How does a small helical protein grip a surface made mostly of strands and loops? This site mixes nonpolar side chains with acidic and basic ones and with exposed backbone, so a binder has to cover the greasy parts while finding partners for any polar groups it takes away from water. The target is [ribosomal protein bS18]-alanine N-acetyltransferase from Endozoicomonadaceae, and the binder is a 69-residue minibinder. Structures and binding outcomes alike are computer predictions, not measurements.

Target sequence: MLSFRDMTEQDLPCVTQLETEASEHPWKARHFEDSLGKSGYICCIASLNEQHVGHGVLMTVADEAHLLIITISKSCQGKGYGKQLLQHLVMQARQNADTLFLEVRESNVSAFNLYLNEGLGEIGRRKNYYPANEHHASEDAIVMALDLSV

Starting binder: MNEFEELLRLLKEVQEKVGVELAREFIKKFRAPISGPDGELDFSKISNEEWFQVIEKTKAELREVLAAQ

Co-folded model of the target and the binder:
């Protein structure tokens, strides 16, 4: 259903606009630029009929993978595309890592449920992991992991 | 950017400039306080303050290694 390809610098305007529209805490263009082309980083674009549906950033170090970003455009949410993108990123992580980790905001119930349904387990919660700013109080993180060695 | 993302960035840089074995040693070290007998991870075994200190100490040590390169 979705197709996947490597993100390039040419994608950054679309990626940053989608981030701003779909994420309450968007990565900025600099964060994507710092990840592109570096060893162990996988930055991917998810498309449907050449339309940018979403994107993700995965980082591997030693035997660990870390899901840093998974974003689906607001108009495409609720259609199972987050699941397809996550499954793709897990498949990529499995090639080079034994465990996948991520952190998710306690308030992001839909993402937390997606991760549970796809086999990640909660391994803890960190109080005030996400710092406060002038508009939002600090927020707890749920730390989740998936054993990729099975 | 949070403090754990900075830790990951430093670990990656050590892996690239020094080697994967040193990165593994650092990972084993900072995960030890939350590791169970079977290798399972459990954050309930450490307070937020203790975990923050583990992360900050690990970042400092990684920076020292990188400065020596």
């Amino acid at each position: 259903m979705l197709s996947f390809r490597d993100m390039t610098e040419q994608d950054l305007p679309c990626v940053t606009q989608l981030e701003t529209e779909a994420s309450e805490h968007p990565w900025k263009a600099r964060h994507f630029e710092d990840s592109l082309g570096k060893s162990g980083y996988i930055c991917c674009i998810a498309s449907l009929n050449e339309q940018h549906v979403g994107h993700g950033v995965l980082m591997t170090v030693a035997d660990e993978a870390h899901l840093l970003i998974i974003t689906i455009s607001k108009s495409c949410q609720g259609k199972g595309y987050g699941k397809q993108l996550l499954q793709h990123l897990v498949m990529q992580a499995r090639q080079n890592a034994d465990t996948l980790f991520l952190e998710v905001r306690e308030s992001n119930v839909s993402a937390f449920n997606l991760y549970l349904n796809e086999g990640l387990g909660e391994i803890g919660r960190r109080k005030n992991y996400y710092p406060a700013n002038e508009h939002h109080a600090s927020e707890d993180a749920i730390v989740m992991a998936l054993d990729l060695s099975v | 950017m949070n403090e754990f993302e900075e830790l990951l960035r430093l670990l990656k840089e050590v892996q690239e400039k020094v080697g994967v074995e040193l990165a593994r040693e650092f990972i084993k070290k900072f995960r030890a306080p939350i590791s169970g007998p079977d290798g399972e991870l459990d954050f309930s075994k450490i307070s937020n303050e203790e975990w923050f200190q583990v992360i900050e100490k690990t970042k400092a040590e990684l920076r020292e290694v990188l400065a020596a390169q």

The binder's first helix lies across target Met59, Val61 and His66, and its second meets target Ala62, Asp63 and Glu64. The following loop and the start of the third helix run along the target from Ile123 to Lys127. Every replacement is made in the binder, on the running best, which is the starting design until a variant improves on it.

How does glutamate in place of Leu11, with lysine in place of Leu41, change affinity for the target?

Prediction: It probably lowers it sharply. Binder Leu11 only grazes target Val61, while Leu41, in the loop, rests against target Phe101 and Ile123. The variant cannot be placed reliably on the target. Putting charges in nonpolar surroundings is a plausible cause, though either replacement could be responsible.

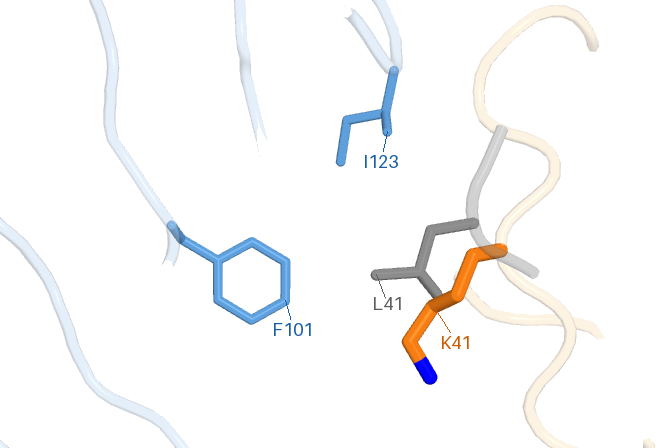
Lysine (orange) in place of Leu41 (gray), overlaid on the earlier pose, with target Phe101 and Ile123 in blue. Here and below, any dashes link polar atoms that lie close in one sampled model; the text counts only contacts that most of the models share.

What's the verdict on leucine in place of Arg24?

Prediction: Unfavourable, with much weaker binding. Arg24, on the second helix, forms a salt bridge with target Asp63. Leucine has no charge to offer that carboxylate, which may be why no dependable binding arrangement emerges.

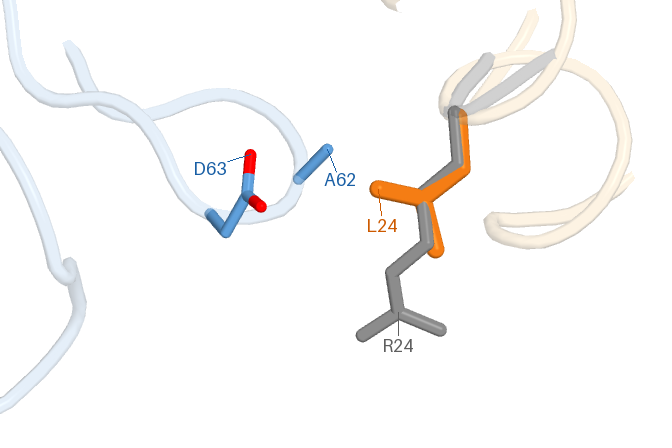
Leucine in place of Arg24, beside target Ala62 and Asp63.

Does the variant with tryptophan in place of Phe4 and isoleucine in place of Phe43 show enhanced affinity over the running best?

Prediction: No, comparable, so it is not kept. Tryptophan retains the contact with target His66 and adds Tyr129. Isoleucine preserves the backbone hydrogen bond with target Ile123, but both it and binder Asn48 lose their hydrogen bonds to target Arg126, which now meets binder Trp51. Gains and losses may cancel.

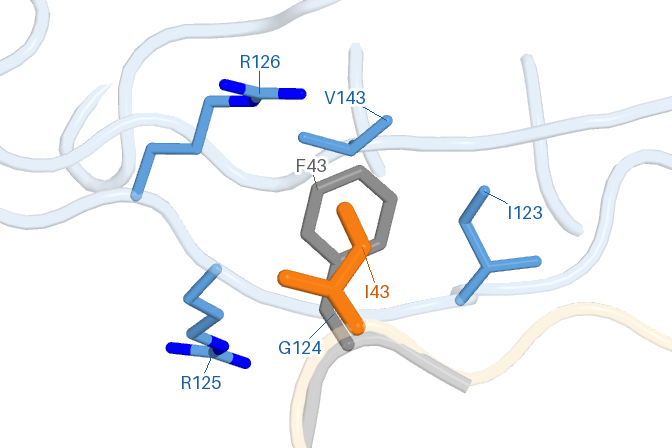
Isoleucine in place of Phe43, with target Ile123, Gly124, Arg126 and Val143.

Does binding to the target get worse or better with tyrosine in place of Asn48?

Prediction: Much worse, most likely. On the third helix, tyrosine still touches target Lys127 but loses asparagine's hydrogen bond to target Arg126, and the backbone of binder Phe43 releases that arginine too. The previous trial loses both bonds at no net cost, so they do not fully explain the drop.

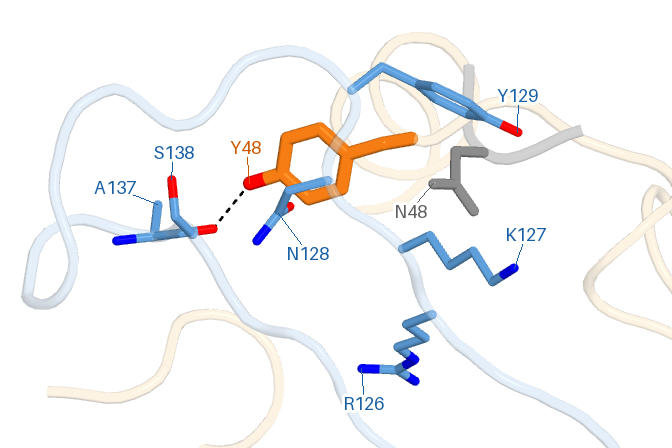
Tyrosine in place of Asn48, near target Arg126, Lys127, Asn128 and Tyr129.

Should methionine in place of Asn48 take priority when choosing which binders to make?

Prediction: No, binding falls steeply. The binder shifts, and methionine settles on target Ile123, Gly124 and Val143, while binder Phe43 loses its backbone hydrogen bonds to the target. The new nonpolar side chain may be competing for the patch that the loop occupies.

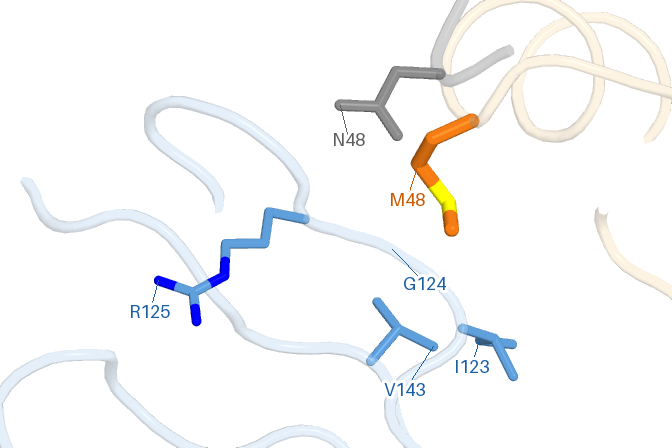
Methionine in place of Asn48, with the old binder overlaid on the new pose, by target Ile123, Gly124 and Val143.

How does valine in place of Leu41, with tyrosine in place of Ile46, change affinity?

Prediction: It probably lowers it. The shorter valine reaches target Phe101 but no longer Ile123. Tyrosine makes no lasting contact, whereas the backbone of binder Ile46 hydrogen-bonds to target Arg126. The loop seems less well seated, but the two effects cannot be separated.

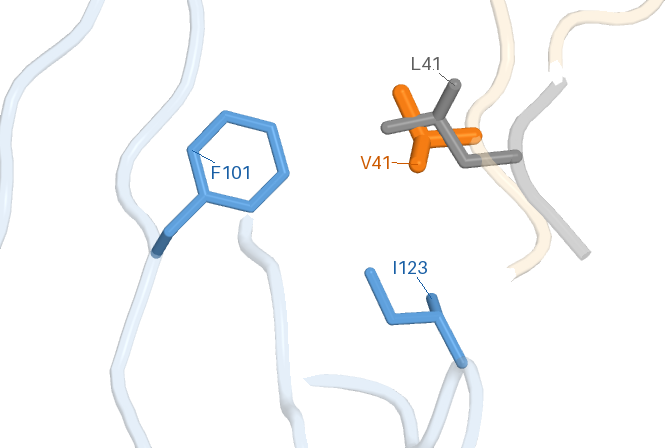
Valine in place of Leu41, with target Phe101 and Ile123.

What's the verdict on alanine in place of Val20?

Prediction: Unfavourable, with weaker binding. Val20, on the second helix, sits against target Ala62, and alanine's single methyl group appears too short to maintain that contact. Binder Asn2 also loses its hydrogen bond to target Tyr129.

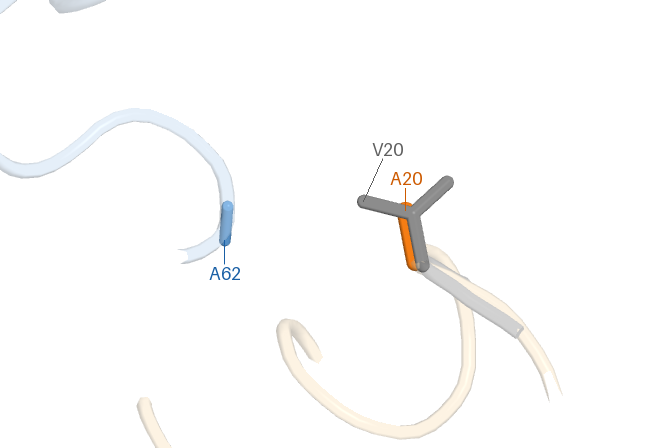
Alanine in place of Val20, opposite target Ala62.

Does tyrosine in place of Ile27, with phenylalanine in place of Leu41, enhance affinity over the running best?

Prediction: No, it is greatly diminished. Binder Ile27 lies against target Glu64, and Leu41 against target Phe101 and Ile123. With both made aromatic, no convincing complex forms. One or both rings may be too bulky for the available space.

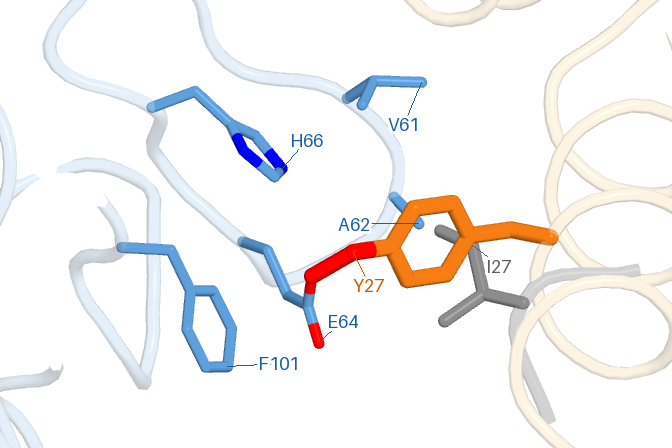
Tyrosine in place of Ile27, near target Val61, Glu64, His66 and Phe101.

Is binding worse or better with leucine in place of Ile27?

Prediction: Worse, most likely. Leucine keeps the contact with target Glu64 and even adds Val61, so the contacts do not account for the loss. The two isomers branch at different carbons, and isoleucine's shape may fit this part of the second helix better.

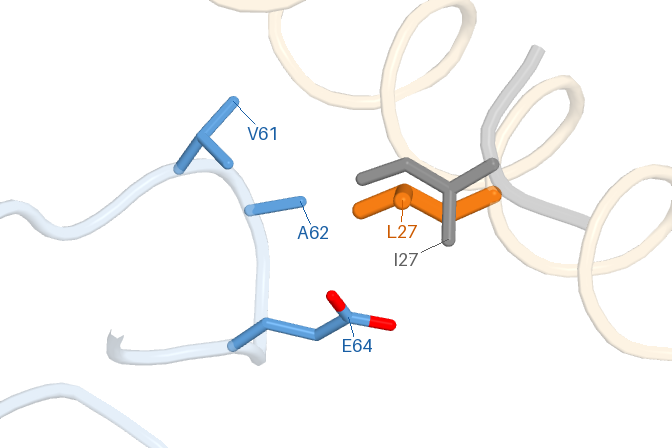
Leucine in place of Ile27, with target Val61, Ala62 and Glu64.

Should a binder with aspartate in place of Phe43 and glutamate in place of Asn48 be prioritized?

Prediction: There is no particular reason, as binding is about unchanged, and the starting design stays. Aspartate gives up packing against target Ile123 and Val143, but keeps the backbone bond to Ile123 and forms a salt bridge with Arg126. Glutamate hydrogen-bonds to the backbone of target Lys127. Acidic groups plausibly suit this basic stretch enough to offset the missing ring.

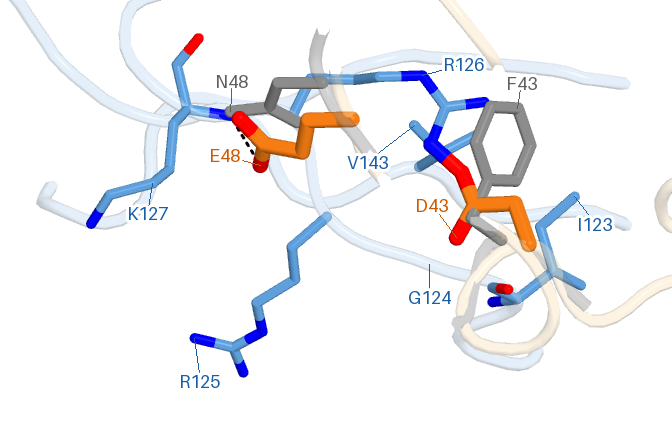
Aspartate in place of Phe43 and glutamate in place of Asn48, along target Ile123 to Lys127.

How does threonine in place of Leu8, with leucine in place of Asp42, change affinity?

Prediction: It probably lowers it a great deal. Leu8, on the first helix, covers target Met59 and His66, whereas binder Asp42 only brushes target Ile123. The variant's position is uncertain. A smaller, polar threonine could weaken the packing, or losing aspartate could unsettle the loop.

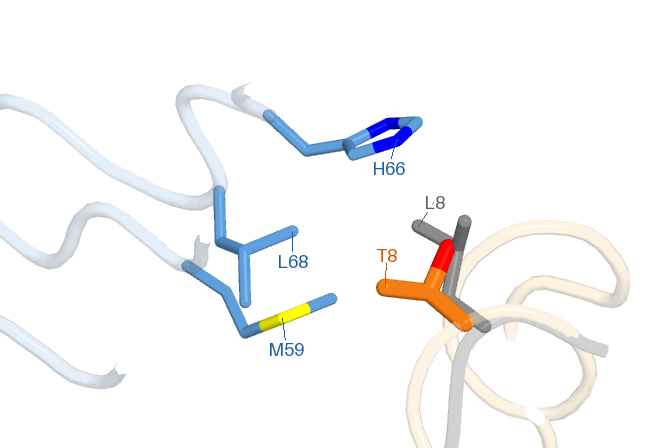
Threonine in place of Leu8, with target Met59, His66 and Leu68.

What's the verdict on glutamate in place of Lys12 together with serine in place of Asn48?

Prediction: Unfavourable, with far weaker binding. Binder Lys12 donates hydrogen bonds to the backbone of target Ser39 and Thr60, which a carboxylate cannot do. The binder moves, leaving glutamate against target Met59 and serine against target Gly124, and the loop's backbone bond to target Ile123 breaks. Charge reversal is a reasonable suspect, but serine may contribute.

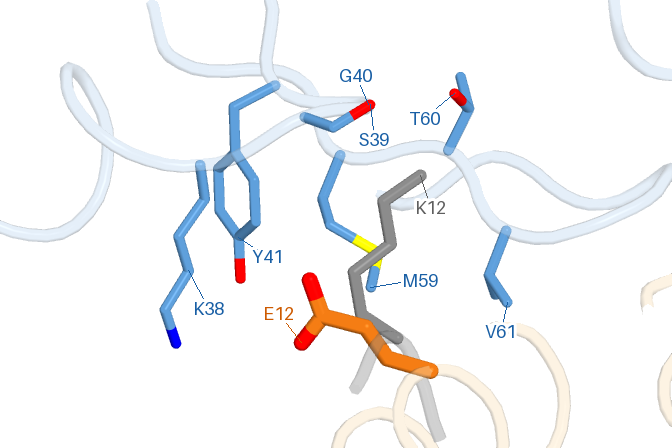
Glutamate in place of Lys12, near target Ser39, Met59, Thr60 and Val61.

Does the variant with leucine in place of Arg31 show enhanced affinity over the running best?

Prediction: No, strongly diminished. Arg31 reaches from the second helix to pair with target Glu64 and lie against target Phe101. Leucine hardly meets either, suggesting that a greasy side chain cannot substitute for arginine's combination of length and charge.

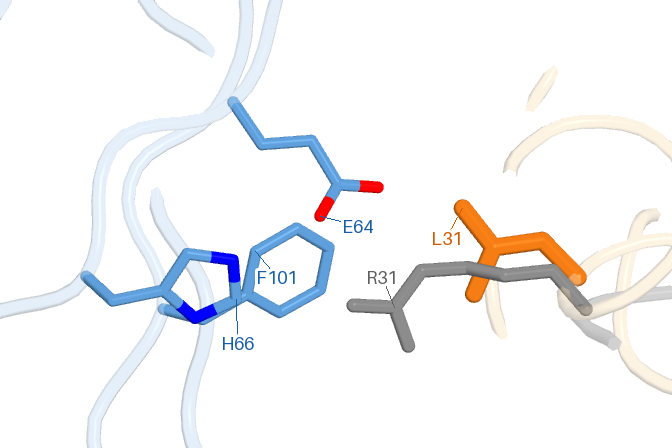
Leucine in place of Arg31, with target Glu64, His66 and Phe101.

Does binding get worse or better with glutamate in place of Ser47?

Prediction: Far worse, most likely. This loop serine only skims target Arg126, and glutamate finds no stable partner. Binder Asn48 loses its hydrogen bond to that arginine, but the contacts leave so large a drop unexplained. Serine may help shape the turn into the third helix.

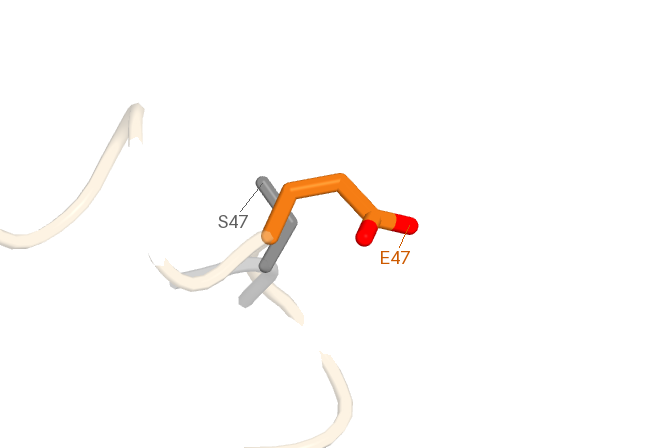
Glutamate in place of Ser47, with no target residue near enough to show.

Should tryptophan in place of Leu11 be a priority?

Prediction: No, binding falls heavily. Leu11 has only a glancing contact with target Val61, yet the variant has no well-defined place on the target. The large indole may crowd the interface or disturb packing between the binder's own helices.

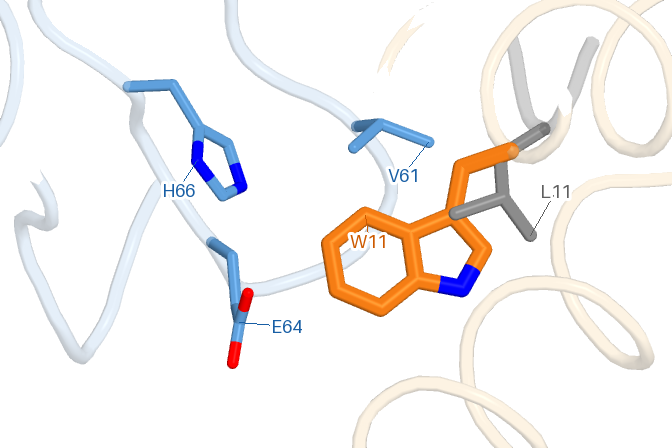
Tryptophan in place of Leu11, near target Val61, Glu64 and His66.

How does lysine in place of both Leu8 and Arg31 change affinity?

Prediction: It probably lowers it severely. No trustworthy bound structure results. One lysine brings a charge to where leucine covers target Met59 and His66. The other keeps a positive charge for target Glu64 but lacks arginine's reach and flat guanidinium group. Either could be costly.

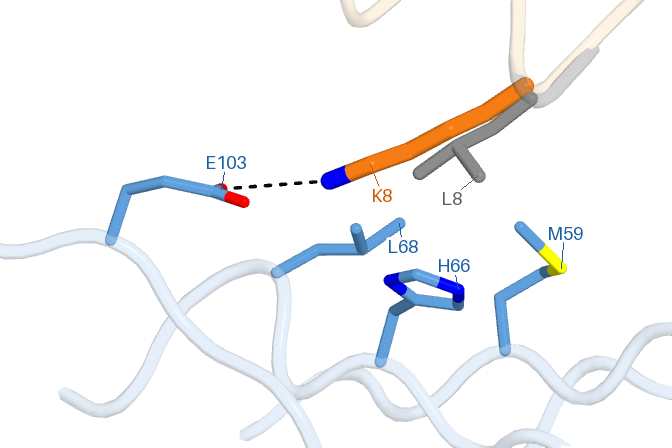
Lysine in place of Leu8, with target Met59, His66, Leu68 and Glu103.

What's the verdict on proline in place of Phe43?

Prediction: Favourable, as binding improves, and this variant becomes the running best. Proline has no backbone NH, and the hydrogen bond with target Ile123 disappears. It still nestles against target Ile123, Gly124, Arg126 and Val143 and keeps the backbone bond to Arg126. Its ring may stiffen the loop in a suitable shape.

Elsewhere, binder Glu5 now meets target Leu68, and binder Lys12 touches target Gly40 and Met59, while binder Asn2 and Asn48 lose their hydrogen bonds to the target.

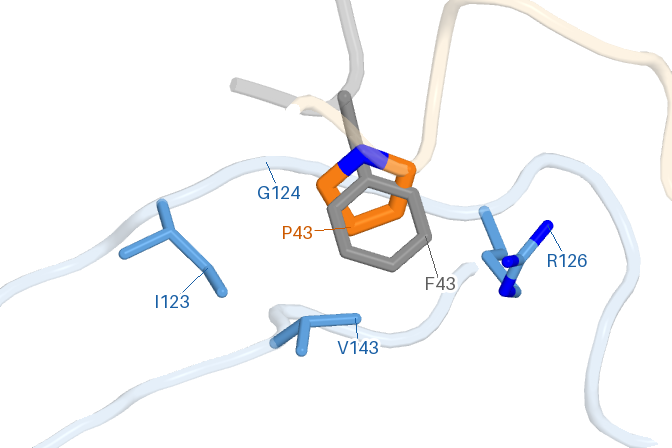
Proline in place of Phe43, with target Ile123, Gly124, Arg126 and Val143.

Does leucine in place of Glu5, with arginine in place of Lys12, enhance affinity over the running best, which now carries Pro43?

Prediction: Yes, it is enhanced, and both replacements are kept. Leucine holds the contact with target Leu68 and adds Trp27, nonpolar neighbours that probably suit it better than they suit glutamate. Where lysine only packs against the target in the Pro43 design, arginine hydrogen-bonds to both the backbones and side chains of target Ser39 and Thr60, consistent with its several donor groups. Neither replacement is tested alone, so the credit cannot be divided.

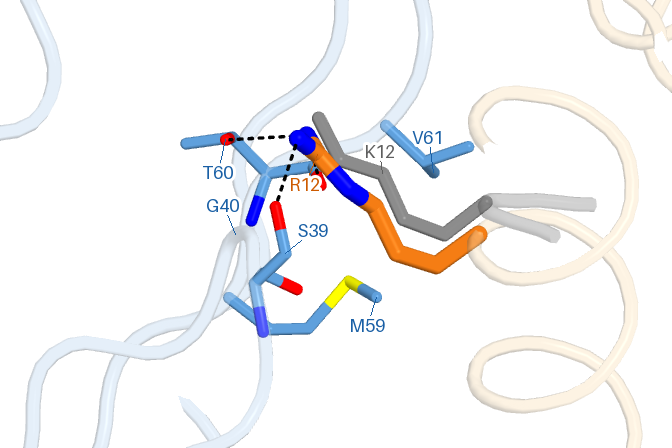
Arginine in place of Lys12, with target Ser39, Gly40, Met59, Thr60 and Val61.

The best design overall carries Leu5, Arg12 and Pro43. It is predicted to bind far better than the starting design, and its interface is modelled with confidence.

Final binder: MNEFLELLRLLREVQEKVGVELAREFIKKFRAPISGPDGELDPSKISNEEWFQVIEKTKAELREVLAAQ

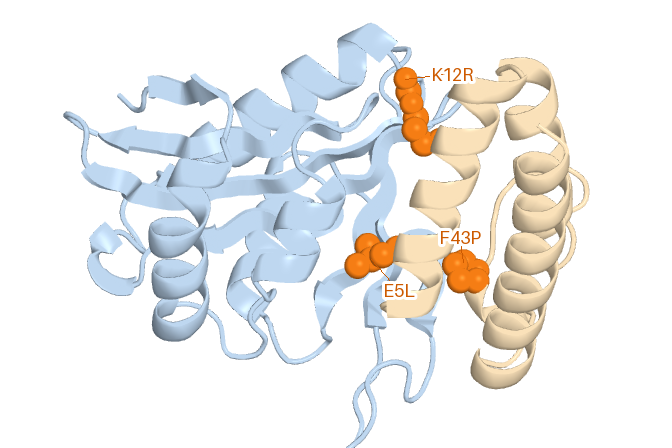
The final complex, with the target in pale blue, the binder in pale orange and the replaced side chains as orange spheres.

On the binder's first helix, the predictions favour nonpolar side chains, with Phe4 against target His66, Leu5 against target Trp27 and Leu68, and Leu8 against target Met59 and His66. Alongside them they favour a long hydrogen-bond donor, Arg12, for target Ser39 and Thr60. On the second helix they favour arginines at 24 and 31, facing target Asp63 and Glu64, with the branched Val20 and Ile27 packing nearby.

In the binder's loop, the predictions favour keeping Leu41 on target Phe101 and placing proline at 43 against the target's Ile123 to Arg126 stretch, although isoleucine and aspartate are each tolerated there alongside a second replacement. They argue against leucine for either second-helix arginine, a smaller residue at 20, and tyrosine or methionine at 48. Polar residues at 8 and an acid at 12 also look unfavourable, on the evidence of paired replacements only. Finally, they favour leaving binder Leu11 and Ser47 alone, since even a residue that scarcely meets the target can be costly to replace.